User: How does this nanobody sit on its target, an HPr domain-containing protein from Eubacteriales?

Target: MISVKIRIDSVDKVKKFSSIITKENLNCELVEGVYILDAKSIMGIFSLDLTKPIQLNIHSDDKEILNKLQDFIVNE

Starting nanobody: QLQLVESGGGLVQAGGSMRLSCAASGSISDKAFGWHRQAPGKQRELVAAIYSEKALYDDSVKGRFTISRDNTKNTVYLQMNSLKVEDTAVYYCARFGYDIDEPSYWGQGTQVTVSS

This is the structural model for those sequences.
């Protein structure tokens, strides 16, 4: 499992992020405190505080996926 | 099924303001909605989305457009300020399904024309 922090604070970023995880058939979760949400769910995404970095869990060992998500990845 | 009817479009000078309305035939209180636009020869693009009291915007309209809702009137709004000629498009209201890429219902659209 790969874990990174992301920022998706505009509809353009949410659409691009969603398109990538769907096209790559990724099993991903967004984590905020005790809440663990399907990264594809629009109602789940809107339940989060998108003004802050959000933890993304990717259930894959393929580190090449991080190159495709680099525009969203933040370092704290 | 759910019907969405847009209104409020028309002709406006650049720098002007306009408010679009999207009347829904049913409750909107637990659903996510978006305004999309399609300029001539372009693909339809999402410009604003709302769920509950949370809104997100495309960077090209952030600070100029405001999406809002009135649950008692089953209506979603788009307030457009500081309009530019490049905002000229047919504006569509849509209700989302599970993800942001697959709206479940679309309105017929309302034309917004911004003249210089």
């Amino acid at each position: 499992m790969i874990s990174v922090k992301i920022r998706i604070d505009s509809v353009d970023k949410v659409k691009k992020f969603s398109s990538i995880i769907t096209k790559e058939n990724l099993n991903c979760e967004l984590v905020e405190g005790v809440y663990i949400l399907d990264a594809k769910s629009i109602m789940g995404i809107f339940s989060l505080d998108l003004t802050k970095p959000i933890q993304l869990n990717i259930h894959s060992d393929d580190k090449e996926i991080l190159n495709k998500l680099q525009d969203f990845i933040v370092n704290e | 099924q759910l019907q969405l009817v847009e209104s409020g479009g028309g002709l406006v000078q650049a720098g002007g303001s306009m408010r679009l309305s999207c009347a829904a035939s049913g409750s909107i209180s637990d659903k996510a909605f978006g305004w999309h636009r399609q300029a001539p020869g372009k693909q339809r693009e999402l410009v604003a989305a709302i769920y509950s009291e949370k809104a997100l915007y495309d960077d090209s309209v952030k600070g100029r457009f405001t999406i809002s809702r009135d649950n008692t009137k089953n209506t979603v709004y788009l307030q457009m300020n500081s309009l530019k000629v490049e905002d000229t498009a047919v504006y569509y209201c849509a209700r989302f399904g599970y993800d942001i890429d697959e709206p479940s219902y679309w309105g017929q659209g309302t034309q917004v024309t911004v003249s210089s």

Advisor: All structures and binding effects here are computed, not measured. Numbering is sequential along each chain, with no antibody scheme.

In the binder's CDR2, A49, Y51, K54 and L56 surround target F46, Y57 makes a backbone hydrogen bond with target V11, and D58 lies near the similarly charged target D12. In CDR3, F96, Y98 and I100 meet target I42, while D101 pairs with target K15. This design is the first reference, the best so far against which each candidate is compared.

User: Binder K31 has no stable contact, and Y51 rests on target M43 and F46. What is K31Y/Y51L predicted to do to target engagement?

Advisor: Probably little, so the reference stays. Y31 makes no lasting contact either, and L51 meets the same partners as tyrosine, suggesting that this hydrophobic patch needs no aromatic ring.

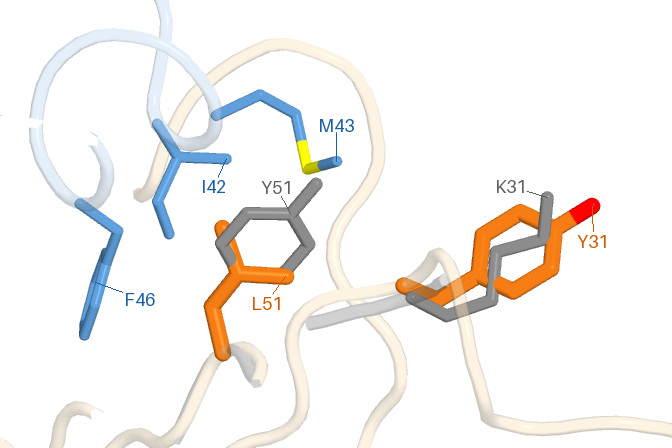
K31Y/Y51L is shown with target I42, M43 and F46, with old side chains gray, new ones orange and target residues blue. Here and below, any dashes link polar atoms that lie close in one sampled model; some don't hold up in repeat predictions, and the text doesn't count them.

User: Binder D58 neighbors target D12, and I100 touches target V14, K15 and I42. Would D58I/I100T be expected to raise or lower binding?

Advisor: Most likely lower it sharply. No reliable pose emerges. Threonine may leave that patch poorly covered when nothing else fills it, though the mutations cannot be separated.

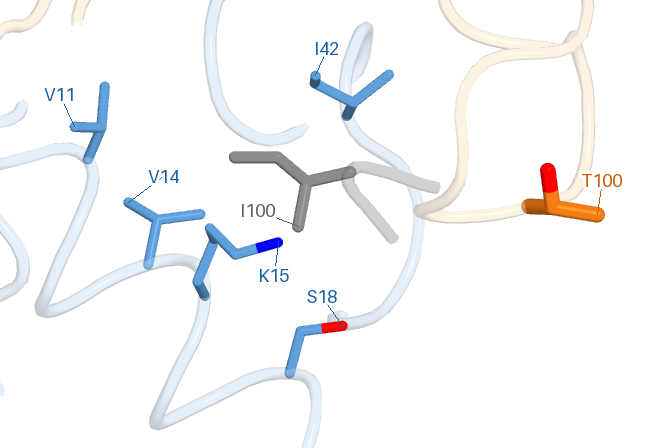
I100T is laid onto the reference pose beside target V14, K15 and I42.

User: Binder I50 grazes target F46, and Y51 covers target M43 and F46. Is I50L/Y51N good or bad for predicted binding?

Advisor: Very bad, as modelled, with no dependable pose. Small, polar asparagine plausibly suits these greasy partners poorly, but I50L may contribute.

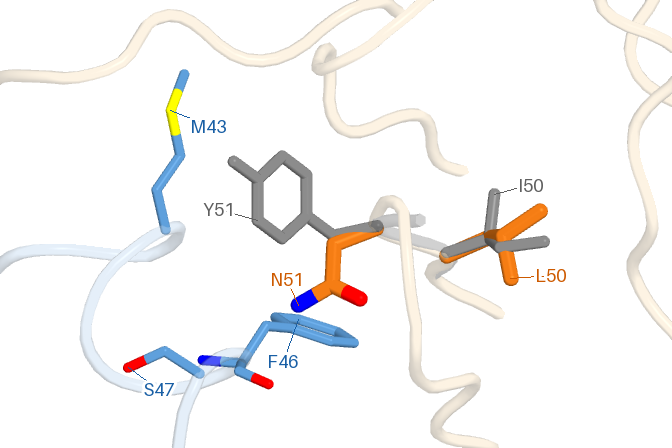
I50L/Y51N is laid onto the reference pose beside target M43, F46 and S47.

User: Binder L56 nestles among target S10, V11, F46 and L50, and D101 forms a salt bridge with target K15. Is L56R/D101Y predicted to outcompete the reference?

Advisor: No, it would plausibly lose badly, and its placement is uncertain. Forcing a charged arginine into a largely hydrophobic pocket is one likely cost.

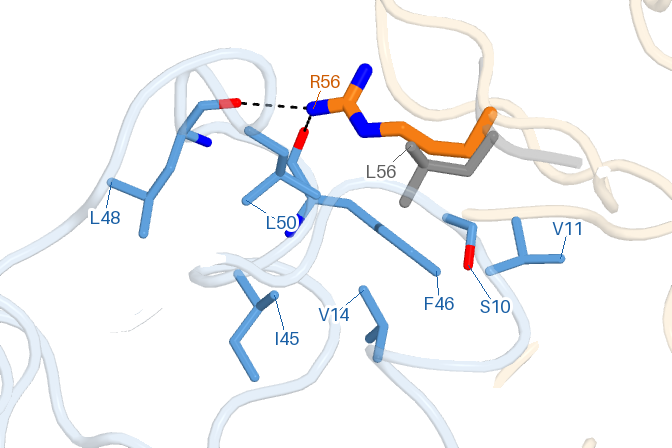
L56R is shown among target V11, V14, F46 and L50.

User: Next is Y51F/Y57F/G97R/Y98M. Binder Y51 touches target M43 and F46, Y57 bonds to target V11, and G97 skims target I42. Binder Y98 lies along target D38, K40 and S41, hydrogen-bonding to D38 and the I42 backbone. What is the expected effect on engagement?

Advisor: It probably becomes much weaker. No trustworthy pose shows why. Methionine lacks tyrosine's hydroxyl and arginine could restrict the loop, but no single mutation can be blamed.

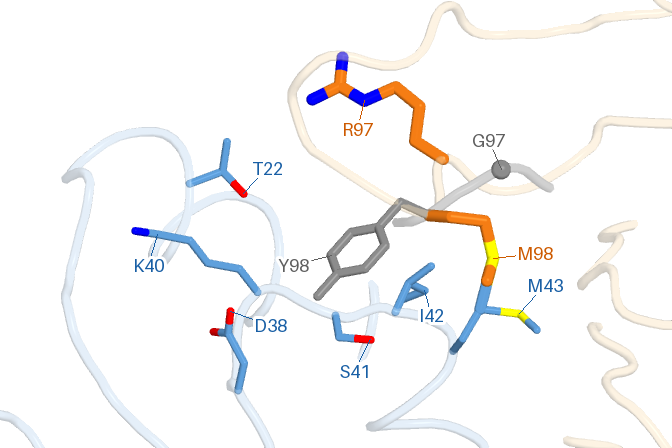
G97R/Y98M is shown with target D38, K40, S41 and I42.

User: Binder Y51 covers target M43 and F46, D58 faces target D12, I100 touches target V14, K15 and I42, and D101 pairs with that lysine. Is Y51L/D58I/I100T/D101M predicted to raise or lower binding?

Advisor: Raise it, most likely, and this becomes the reference. L51 keeps both partners, and I58 lies against target D12 without the charge repulsion. M101 takes over target V14, K15 and I42, while T100 only brushes I42. Binder D99 gains hydrogen bonds to target S41 and the I42 backbone. Binder A49 and F96 lose their packing, and Y98 its bond to target D38.

Since D58I/I100T alone fares badly and Y51L looks neutral, methionine plausibly compensates for the lost I100, although D101M is not isolated. The salt bridge appears dispensable here.

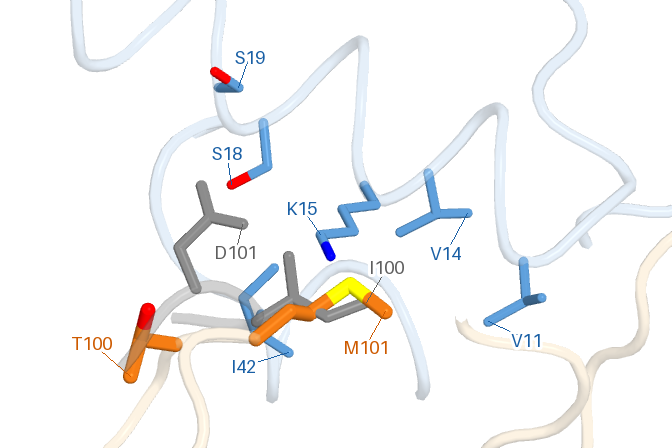
I100T/D101M is shown with target V14, K15 and I42.

User: Neither E53 nor Y98 of the binder now holds a steady contact. Is E53G/Y98L expected to be good or bad for binding?

Advisor: Neither, as modelled, so it is not kept. Neither replacement engages the target, and binder D99 loses its bond to target S41 at no evident cost.

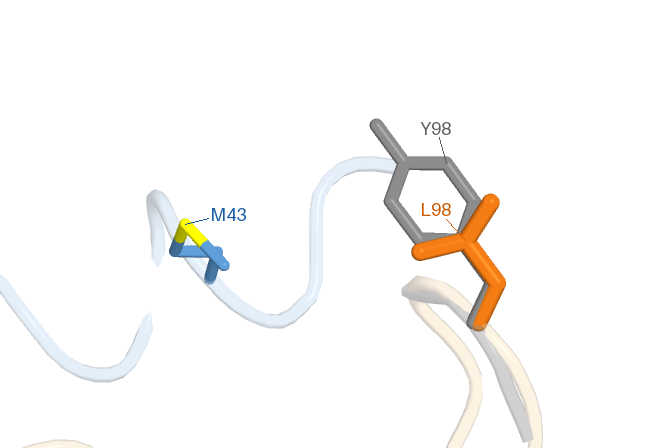
Y98L is shown with target M43.

User: Binder D99 hydrogen-bonds to target S41 and the backbone of I42 and M43, while M101 covers target V14, K15 and I42. Would D99I/M101F be expected to outcompete the reference?

Advisor: No, it would plausibly fall far behind, and it finds no convincing pose. Aspartate suits the exposed backbone amides at the start of a helix, which isoleucine's side chain cannot bond to. Rigid phenylalanine may also fit less easily than methionine.

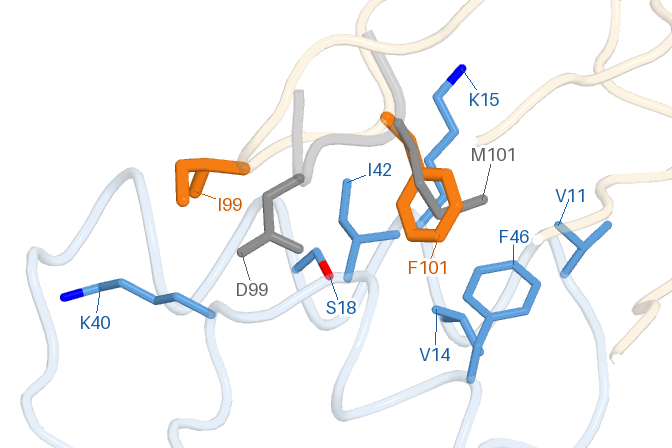
D99I/M101F is shown with target V14, K15, K40 and I42.

User: Binder L51 touches target M43 and F46, and L56 sits among target V11, V14, F46 and L50. Predict the effect of L51V/L56I on engagement.

Advisor: Probably weaker engagement. V51 trades target M43 for S47, I56 trades target V14 and L50 for D9 and S10, and binder K54 loses its hold on target F46. These beta-branched side chains seem to reach the hydrophobic surface less well than leucine.

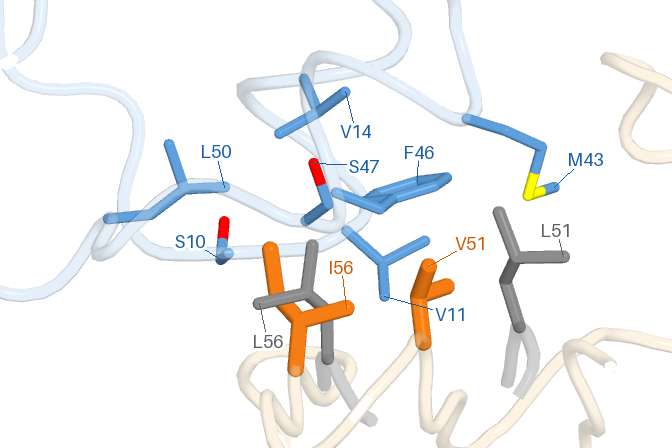
L51V/L56I is shown with target V11, M43, F46 and L50.

User: With binder L56 in that pocket and Y98 lacking a stable partner, would L56W/Y98F be expected to raise or lower binding?

Advisor: Most likely lower it greatly, leaving no reliable pose. Position 98 tolerates leucine, so tryptophan overfilling the pocket is the likelier cause.

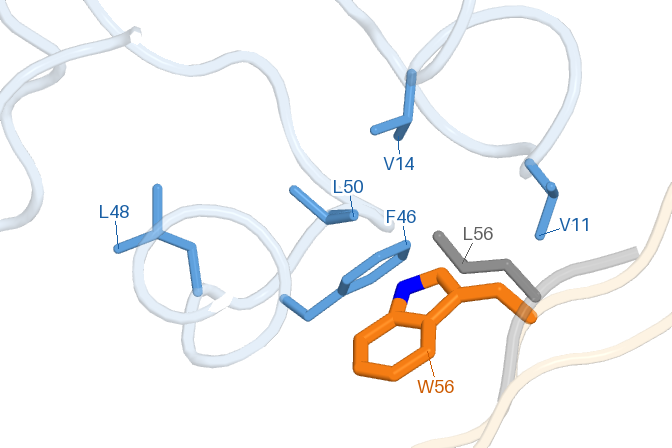
L56W is shown with target V11, V14, F46 and L50.

User: Binder K54 leans on target F46 and bonds to its backbone, beside the pocket L56 fills. Is K54R/L56G good or bad for modelled binding?

Advisor: It is predicted to be very bad, with the pose unresolved. Glycine presumably leaves the pocket empty, though K54R may share the blame.

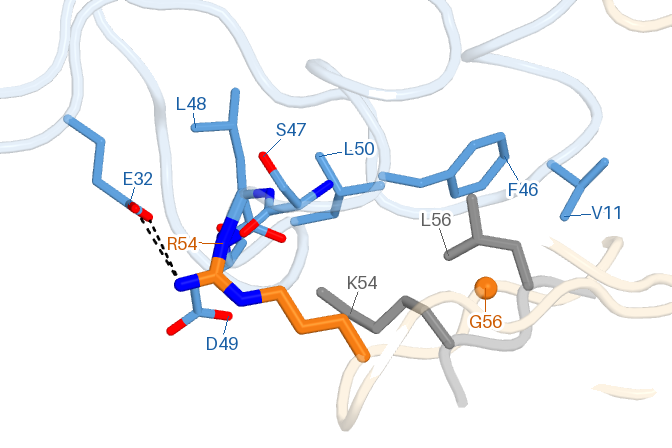
K54R/L56G is shown with target V11, F46, L48 and L50.

User: Binder K31 and G97 make no lasting target contact. Is K31Y/G97K predicted to outcompete the reference?

Advisor: Yes, plausibly it would, and both mutations carry forward. Neither new residue steadily touches the target, so contacts do not explain the gain.

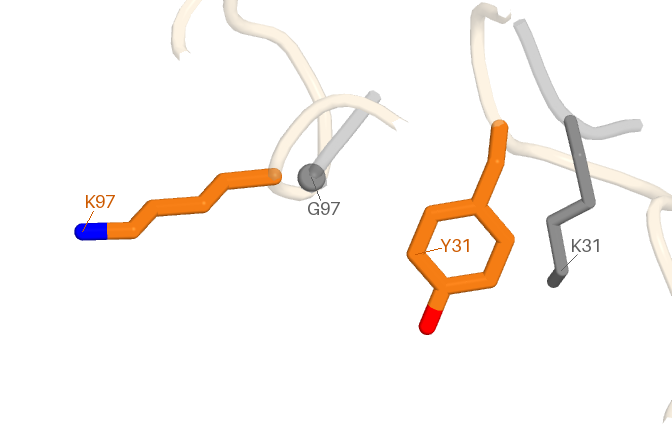
K31Y/G97K is shown with no target residue near enough to draw.

User: Binder K54 holds target F46, I58 touches target D12, D99 bonds to target S41, I42 and M43, and T100 brushes target I42. What is K54R/I58D/D99E/T100Y predicted to do to engagement?

Advisor: It probably weakens it greatly. R54 keeps target F46 and adds S47 and L48, but D58, E99 and Y100 scarcely reach the target, and binder L51 and Y98 lose contacts they have in the reference with target I42 and M43, respectively. Glutamate may be too long for aspartate's hydrogen bonds, and D58 returns a negative charge near target D12.

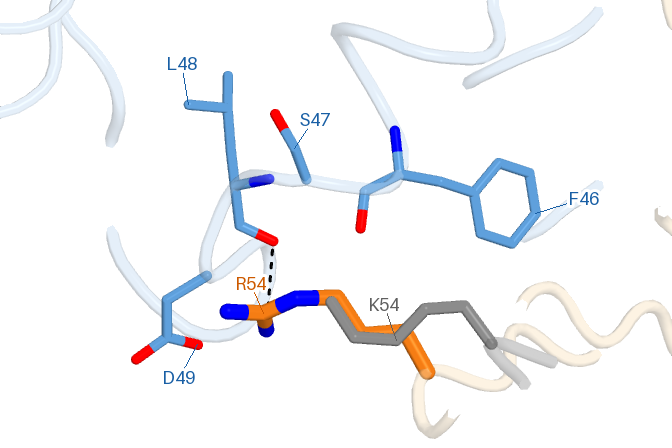
K54R is shown with target F46, S47, L48 and D49.

User: Binder A49 skims target V11 and F46, L56 fills its pocket, Y57 bonds to target V11, and I58 meets target D12. Is A49Y/L56F/Y57F/I58L predicted to raise or lower binding?

Advisor: Lower it substantially, most likely. Y49 presses on target V11 and F46, and F57 and L58 preserve the old contacts. However, F56 loses target V11 and V14, and binder L51 and K54 no longer lie against target F46. The added rings may crowd their neighbors away.

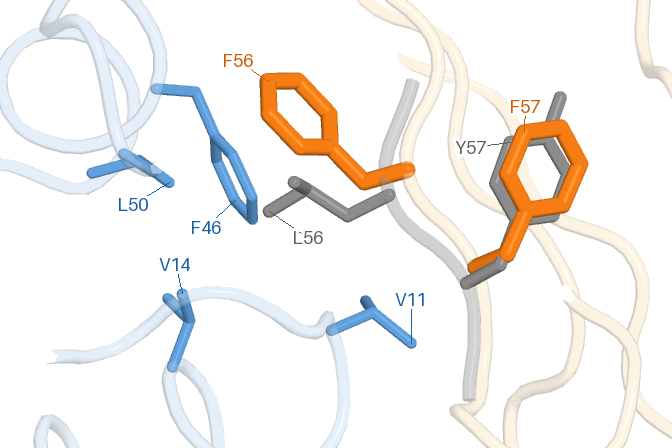
L56F/Y57F is shown with target V11, V14, F46 and L50.

User: Take just binder Y57, bonded to target V11, and I58, against target D12. Is Y57F/I58F expected to be good or bad for binding?

Advisor: Very bad, in the prediction. The backbone bond and the D12 contact both persist, so the contacts offer no explanation.

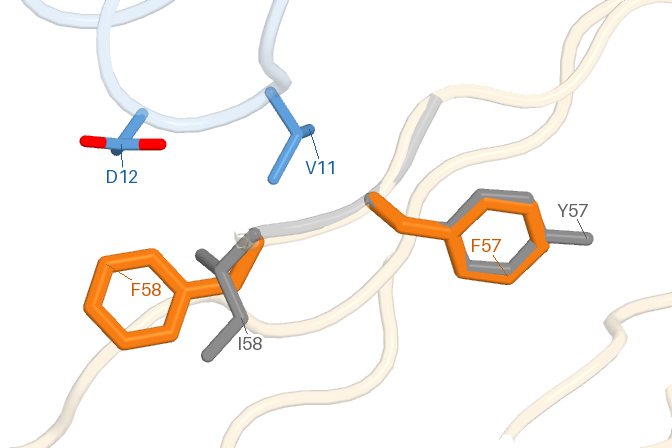
Y57F/I58F is shown with target V11 and D12.

User: Binder D30 and A32, in CDR1, have no stable target partners. Would D30S/A32L be expected to outcompete the reference?

Advisor: Yes, plausibly, and it becomes the reference. L32 reaches target F46, S30 has no steady contact, and binder L51 lets go of target I42. Fuller burial of the F46 ring is a likely reason, though removing the charge at binder position 30 may also matter.

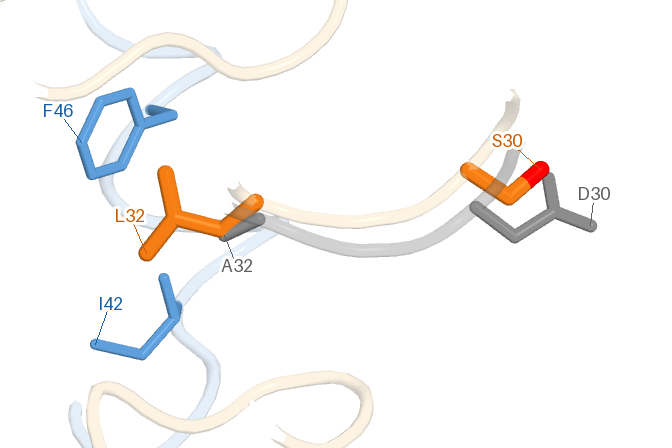
D30S/A32L is shown with target I42 and F46.

User: Which design is best overall?

Advisor: This last reference, carrying D30S/K31Y/A32L/Y51L/D58I/G97K/I100T/D101M. It has a confidently modelled interface and is predicted to bind far better than the start.

Its sequence: QLQLVESGGGLVQAGGSMRLSCAASGSISSYLFGWHRQAPGKQRELVAAILSEKALYIDSVKGRFTISRDNTKNTVYLQMNSLKVEDTAVYYCARFKYDTMEPSYWGQGTQVTVSS

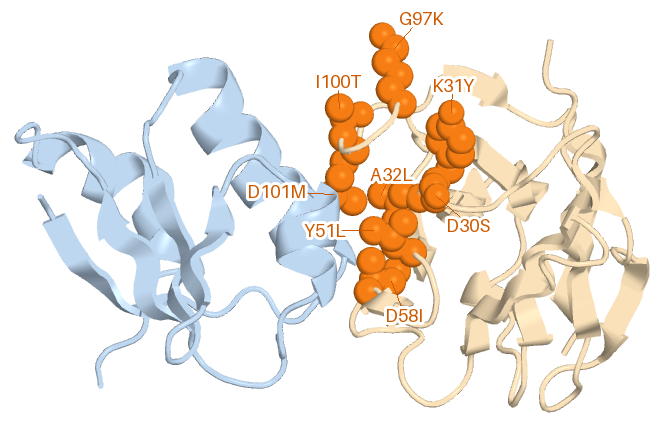
The final complex shows the target in pale blue, the binder in pale orange and side chains that differ from the start as orange spheres.

User: What does this target want from a binder?

Advisor: The predictions favor medium-sized hydrophobic side chains around target F46, supplied by binder L32, L51 and L56, with K54 bonding to the nearby backbone. L56 also reaches target V11, V14 and L50. Every candidate replacing it fares worse, though always alongside other mutations.

They also favor a short hydrogen-bond acceptor, D99, at target S41 through M43, and a flexible hydrophobic residue, M101, over target V14, K15 and I42. Binder Y57 pairs with the backbone of target V11, and uncharged I58 sits against target D12.

The predictions argue against charge, aromatic bulk or a cavity at binder position 56, a small polar residue at 51, and replacing D99. Y57F appears only in poor candidates, although it is never isolated. Giving up I100 looks unfavorable unless another hydrophobic side chain covers its patch.